A binder for this site on SdhE, an FAD assembly factor from an unclassified Sandarakinorhabdus, faces a mixed chemical problem. The largely helical surface sets aromatic and aliphatic side chains among charged groups and exposed backbone, so covering its nonpolar parts risks stripping water from polar atoms that then need new partners.

Target sequence: MSHDHRLRRLNFRAWHRGTKEADLLIGGFATRYAAGWNDAELRWFEAILDEQDVDVMGWAFGTIAVPPAFQGPLMDDLKKLDYVAVAMR

Starting nanobody sequence: QVQLVESGGGLVQAGGSLRLSCTASGRTSSVRIMAWFRQAPGKERDRVSAIDVGSGKTWYHDSVKGRFTISRDNAKNTVYLQMNSLKPEDTAVYYCAAFAFPGGNPLHFQLYWGQGTQVTVSS

Predicted structure:
Amino acid sequence: MSHDHRLRRLNFRAWHRGTKEADLLIGGFATRYAAGWNDAELRWFEAILDEQDVDVMGWAFGTIAVPPAFQGPLMDDLKKLDYVAVAMR
Amino acid sequence: QVQLVESGGGLVQAGGSLRLSCTASGRTSSVRIMAWFRQAPGKERDRVSAIDVGSGKTWYHDSVKGRFTISRDNAKNTVYLQMNSLKPEDTAVYYCAAFAFPGGNPLHFQLYWGQGTQVTVSS
Repeated sequence: MSHDHRLRRLNFRAWHRGTKEADLLIGGFATRYAAGWNDAELRWFEAILDEQDVDVMGWAFGTIAVPPAFQGPLMDDLKKLDYVAVAMR
Repeated sequence: QVQLVESGGGLVQAGGSLRLSCTASGRTSSVRIMAWFRQAPGKERDRVSAIDVGSGKTWYHDSVKGRFTISRDNAKNTVYLQMNSLKPEDTAVYYCAAFAFPGGNPLHFQLYWGQGTQVTVSS
């Protein structure tokens, strides 16, 4: 699968979470950051998409602890929520 | 509905300090996170700092760690942002935000904004 096809697939998954709020947070994050990701970063986000949305959102808001496997620069980007203000407008 | 009123912005020289305040009113019982965002001209609005009003856990953007401190007074439904060692790049409109989790569920979060307060840092 080409990098471009992989990006389109993960972006679709990110925007189809099942609630408006999860779509906007997780999809908005992908829209803002995903174009610059390398293969390891794509694998990280694909693993995030396999987690429960309530957990991902709790990590982003800081209300629950981030598992060690997901800690790192991309989780730091998720916590910036700079994509939420744009997406929720 | 949650209403947010900010205060404390102004003009300050580089190296100076300001303290921002944000008071929440209305249906505040489901508010879980209070945060400060900022928006410089031509930039997106990004989260500068946040506090979980129940646990007291805080978060800071790397660009402000060690310089800014968020705190709360739950009796007054107020959060503060103490901004020290201010730099010209801190110049922005600062917005208070509240994330409410109805039923405690972040999947249904609601986002409320204040009107913003200008912070200008001159060299």

All structures and changes in binding described here are computed, with none measured. Residues are numbered sequentially along each chain, without an antibody numbering scheme.

In the starting model, the nanobody's CDR3 loop lies across target V54, M57, F61 and M88, its CDR1 meets target T63, and its framework covers the target stretch from K79 to V86. Every mutation is in the binder, and each variant is compared with the baseline, the best design so far.

The first variant combines D52S in CDR2 with F101L in CDR3. D52 only grazes target T63, while F101 rests against target F61. The pair is predicted to weaken binding greatly, and no reliable bound structure emerges. Leucine may be a poor substitute in a contact between two aromatic rings, but either mutation could be responsible.

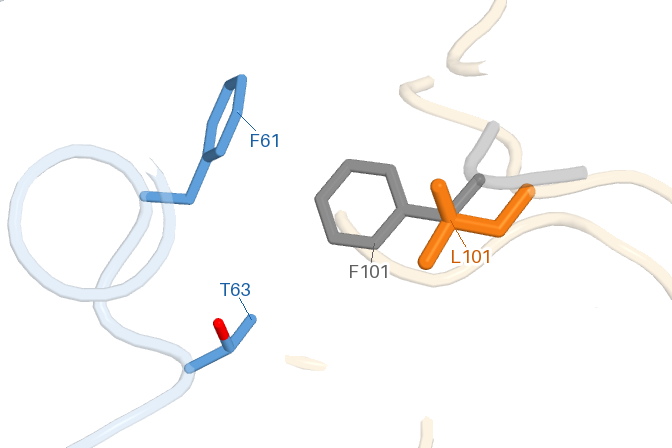
F101L is overlaid on the baseline pose near target F61 and T63, with the old side chain gray, the new one orange and target residues blue. Each close-up shows one of several predicted models, with close polar atoms joined by dashes; the text counts only contacts that most of the models share.

Next come F101T and L107W. Besides the contact of F101 with target F61, this involves a CDR3 leucine that lies against target D53, V54 and M57 and hydrogen-bonds through its backbone to target T19. The variant is far inferior by the score, and its placement is uncertain. Threonine plausibly covers too little of the target ring, while tryptophan may be too bulky for the leucine's space.

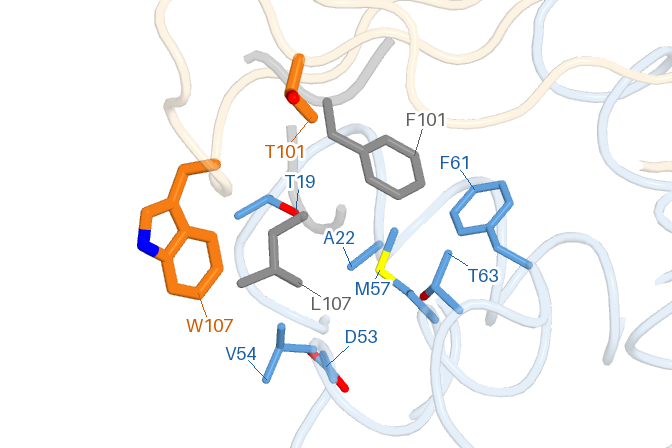
L107W and F101T are overlaid on the baseline pose near target T19, D53, V54, M57 and F61.

L107T alone changes that same leucine beside target D53, V54 and M57. Predicted binding weakens. Threonine keeps all three neighbors and the backbone hydrogen bond to target T19, and binder F109 gains a contact with target V84. In the framework, however, D46 loses its contact with target D82, while H61 loses its packing and R47 its backbone hydrogen bond with target K80. A smaller residue in CDR3 may shift how the whole nanobody sits.

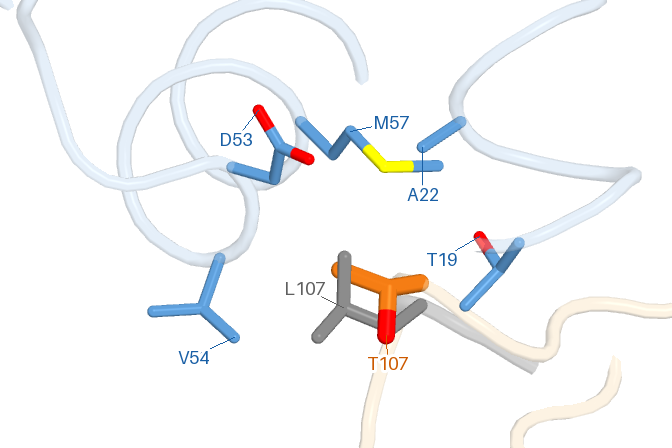
L107T is shown with target T19, A22, D53, V54 and M57.

D52N and H108F alter two peripheral residues: D52 brushes target T63, and H108 in CDR3 brushes target T19 and E21. The result is a large predicted weakening of binding. Both replacements remain marginal contacts, but binder R32 loses its packing with target T63, and binder R45 with target A85. Binder D46 no longer packs against target D82, yet their negative charges lie close. The cost therefore seems to be indirect.

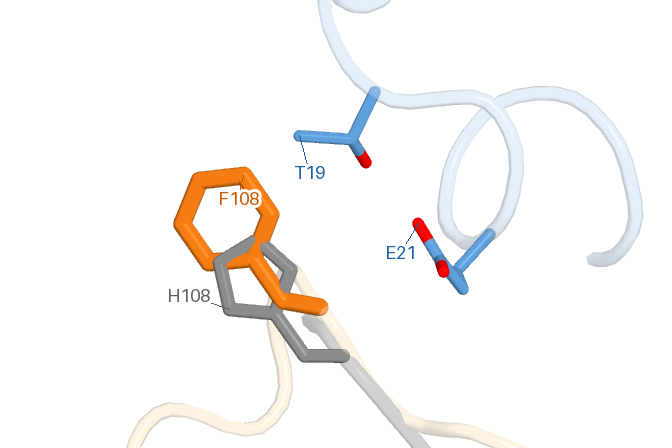
H108F is shown beside target T19 and E21.

Another variant pairs L107N with F109K. L107 meets target D53, V54 and M57, and F109, also in CDR3, sits among target E21, M57, F61 and M88. By the score this design is far inferior, with no dependable model of the complex. Although lysine could in principle pair with the glutamate, placing a charge and an amide against mostly nonpolar side chains probably costs too much in lost hydration.

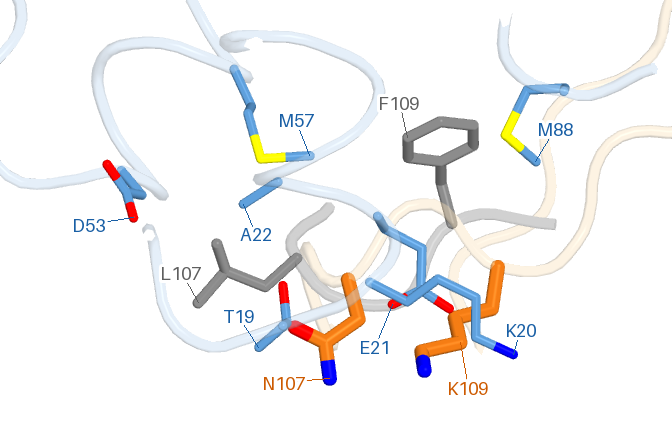
F109K and L107N are overlaid on the baseline pose near target T19, E21, D53, M57 and M88.

F99E replaces another CDR3 ring that leans on target F61. This single mutation is predicted to weaken binding sharply, and the new contacts cannot be assigned. The likely reason is that glutamate both removes aromatic packing and brings an unpartnered charge to a hydrophobic patch.

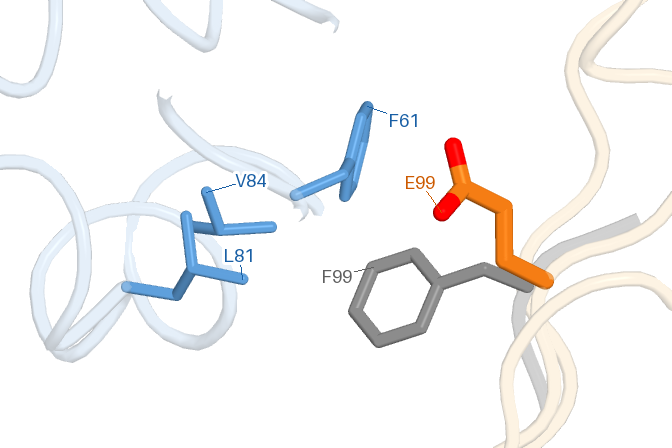
F99E is overlaid on the baseline pose near target F61, L81 and V84.

L107W returns with H108R, changing the leucine against target D53, V54 and M57 and the histidine at the edge of target T19 and E21. The variant is far inferior by the score and has no trustworthy binding geometry. Arginine might complement the target glutamate, but two enlarged neighbors may be more than the loop can accommodate.

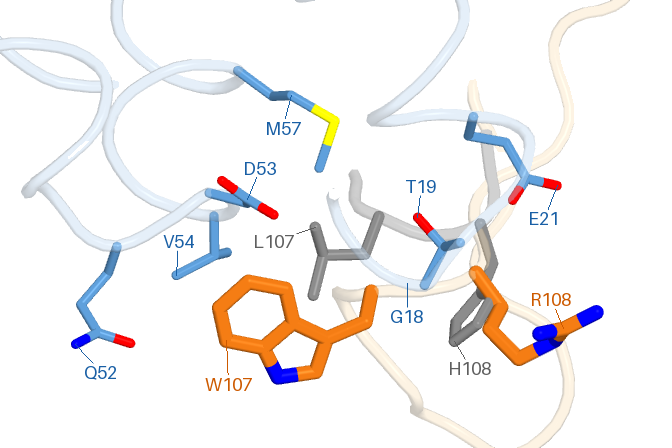
L107W and H108R are shown with target T19, E21, D53, V54 and M57.

D52G removes the CDR2 side chain that makes only glancing contact with target T63. Predicted binding weakens greatly, and the nanobody finds no well-defined position. So slight a contact does not explain the loss. The aspartate may instead support the binder's own loop structure, which would also fit the results of the variants carrying serine or asparagine here.

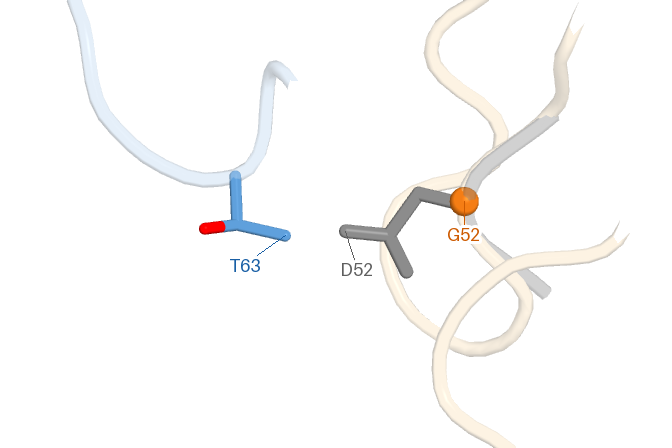
D52G is overlaid on the baseline pose beside target T63.

R32K and F109W each stay within a chemical class. Binder R32 in CDR1 rests on target T63, and F109 contacts target E21, M57, F61 and M88. The combination proves far inferior by the score, leaving the bound arrangement unresolved. The site of F109 may select for shape as well as hydrophobicity, although the lysine could also contribute.

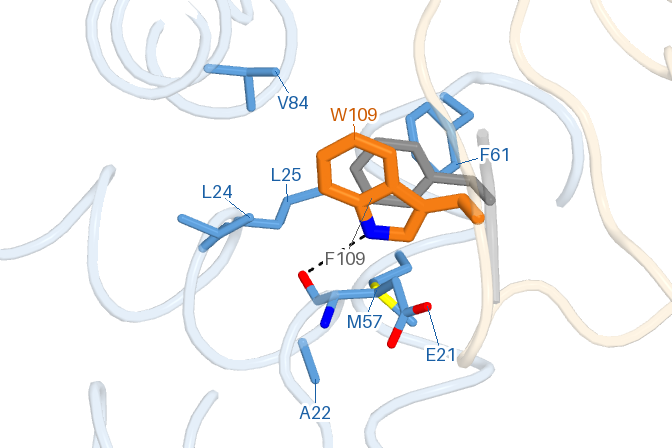
F109W is shown among target E21, L25, M57, F61 and V84.

F99K and L107I change the ring against target F61 and the leucine against target D53, V54 and M57. Together they are predicted to weaken binding severely, with no credible complex to inspect. Lysine probably shares glutamate's difficulty in this nonpolar setting, and the effect of isoleucine cannot be separated from it.

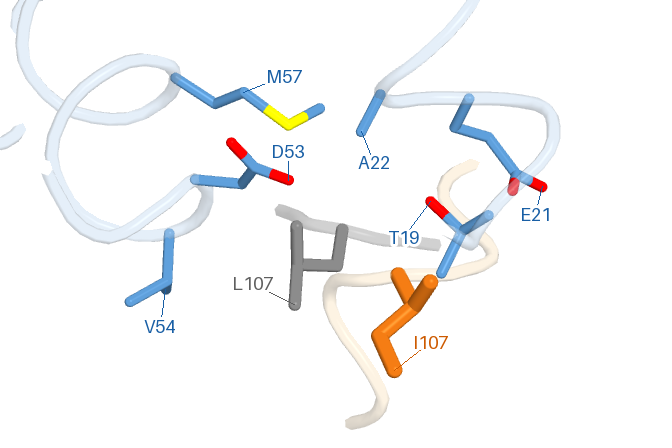
L107I is overlaid on the baseline pose near target T19, D53, V54 and M57.

K57R is tried with L107T. K57 in CDR2 just reaches target G62, while L107 lies against target D53, V54 and M57. This variant is predicted to strengthen binding and becomes the baseline. R57 hydrogen-bonds to the backbone of target G62 and packs against target A65. T107 retains the leucine's partners, and binder P106 adds a contact with target M57.

Because L107T alone is inferior to the same starting design, the gain can be assigned to K57R in this background. Arginine's longer reach and multiple hydrogen-bond donors probably suit the exposed backbone of the target loop. Both mutations are carried forward.

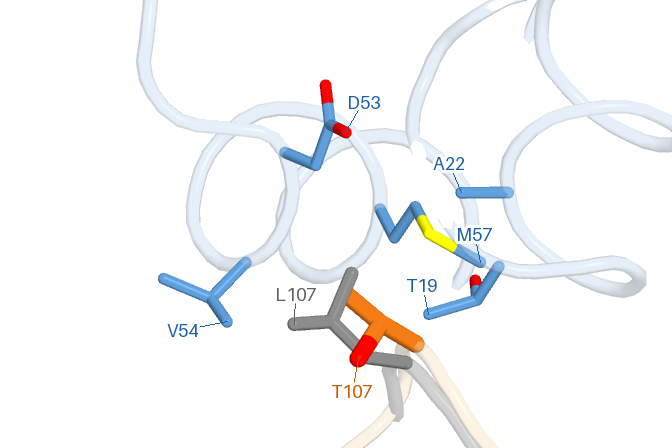
L107T is shown in this variant with target T19, A22, D53, V54 and M57.

A100I enlarges a CDR3 residue that has no persistent contact with the target. The variant is superior by the score, so I100 joins the baseline. Isoleucine makes no lasting target contact either, and binder R47 loses a contact with target F61, so the interface does not account for the gain. One possibility is that a β-branched side chain steadies the loop between F99 and F101.

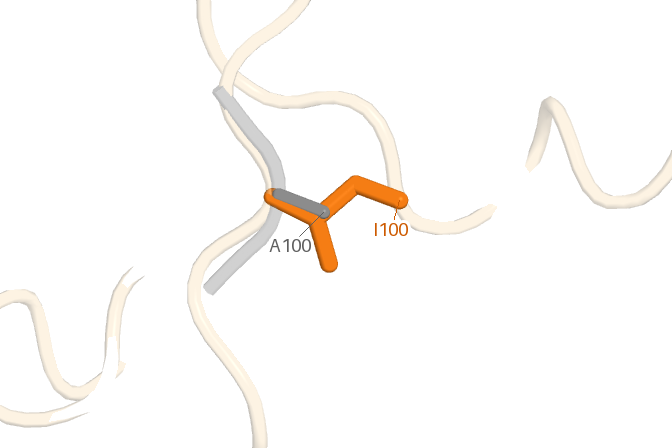
A100I is shown with no target residue near enough to draw.

F101H and F109I alter two CDR3 rings. In the current baseline, F101 touches target F61 and T63, and F109 is surrounded by target E21, L25, M57, F61, V84 and M88. Binding is predicted to weaken greatly, and no convincing pose results. Histidine is more polar than phenylalanine and isoleucine lacks its broad face, so either could disrupt packing around target F61.

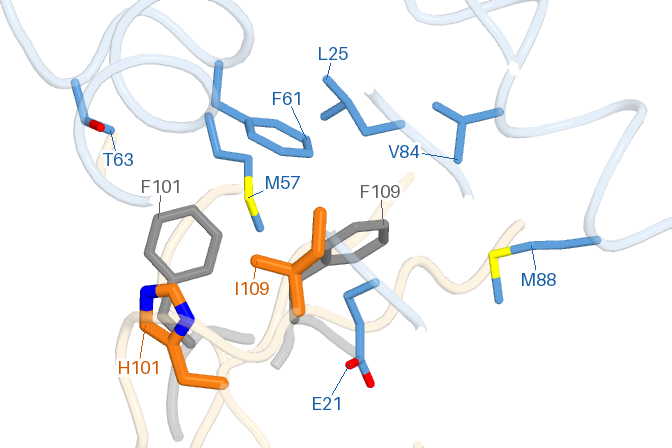
F109I and F101H are shown with target E21, L25, M57, F61, T63, V84 and M88.

R32V shortens the binder's CDR1 arginine, which lies against target T63. This design is inferior by the score, and arginine stays. Valine scarcely reaches the threonine, suggesting that side-chain length matters for this contact.

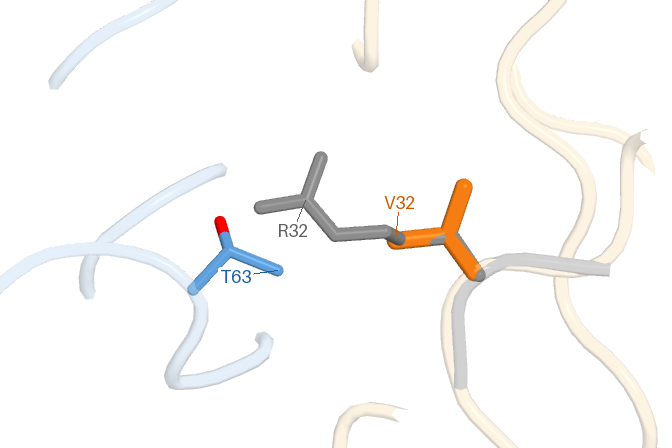
Binder mutation R32V is shown beside target T63.

D52H and F99M change the aspartate that skims target T63 and the phenylalanine that meets target F61. A large weakening of binding is predicted, without a reliable structure. Flexible methionine may not replace a rigid ring, but losing D52 could be enough by itself, as D52G suggests.

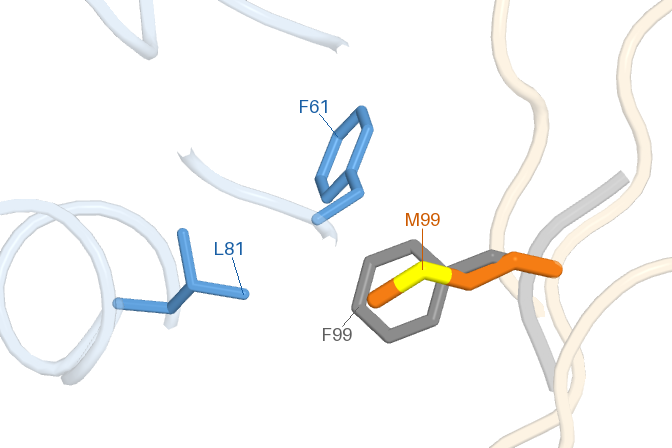
F99M is shown with target F61 and L81.

I33L comes with G54N. I33 in CDR1 rests on target T63, whereas G54 in CDR2 has no consistent target partner. The pair is predicted to strengthen binding, and both mutations are kept. L33 now packs against target F61, binder R47 regains its contact with that ring, and N54 still makes no stable target contact. Leucine's different branching may help enclose the ring, though an indirect contribution from asparagine cannot be excluded.

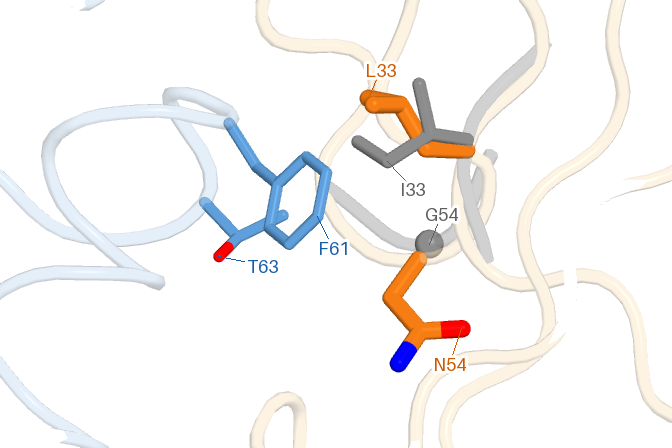
I33L and G54N are shown with target F61 and T63.

The best design overall carries I33L, G54N, K57R, A100I and L107T. It is far superior to the start by the score, and its interface is modelled with confidence.

Final nanobody sequence: QVQLVESGGGLVQAGGSLRLSCTASGRTSSVRLMAWFRQAPGKERDRVSAIDVNSGRTWYHDSVKGRFTISRDNAKNTVYLQMNSLKPEDTAVYYCAAFIFPGGNPTHFQLYWGQGTQVTVSS

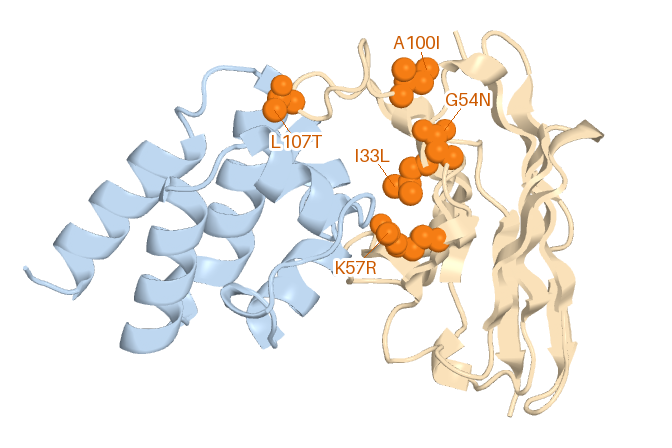
The final complex is shown with the target pale blue, the binder pale orange and the side chains that differ from the start as orange spheres.

For this target, the predictions favor a close-fitting nonpolar enclosure of target F61 and M57, built from binder L33, F99, F101, P106 and F109. Phenylalanine is the best-supported choice at all three aromatic positions, although only F99 is tested alone. Around this core, they favor arginines at binder positions 47 and 57 for hydrogen bonds to the target backbone, with R57 reaching target G62 and T63 in the final model, and a long side chain at binder position 32. Framework F37 and W113 and CDR3 L111, none of them varied, extend the nonpolar contact to target L81, A85 and M88, respectively.

The predictions also favor keeping binder D52 and placing isoleucine at position 100, despite their lack of substantial target contact. Binder position 107 suits a modest side chain with its backbone hydrogen bond to target T19 intact: threonine is tolerated alongside R57, but leucine is superior in the only direct comparison. The changes to avoid are charges in the aromatic cluster, loss of D52, shortening of binder R32 to valine and, on the less certain evidence of paired mutations, tryptophan at binder position 107 or 109.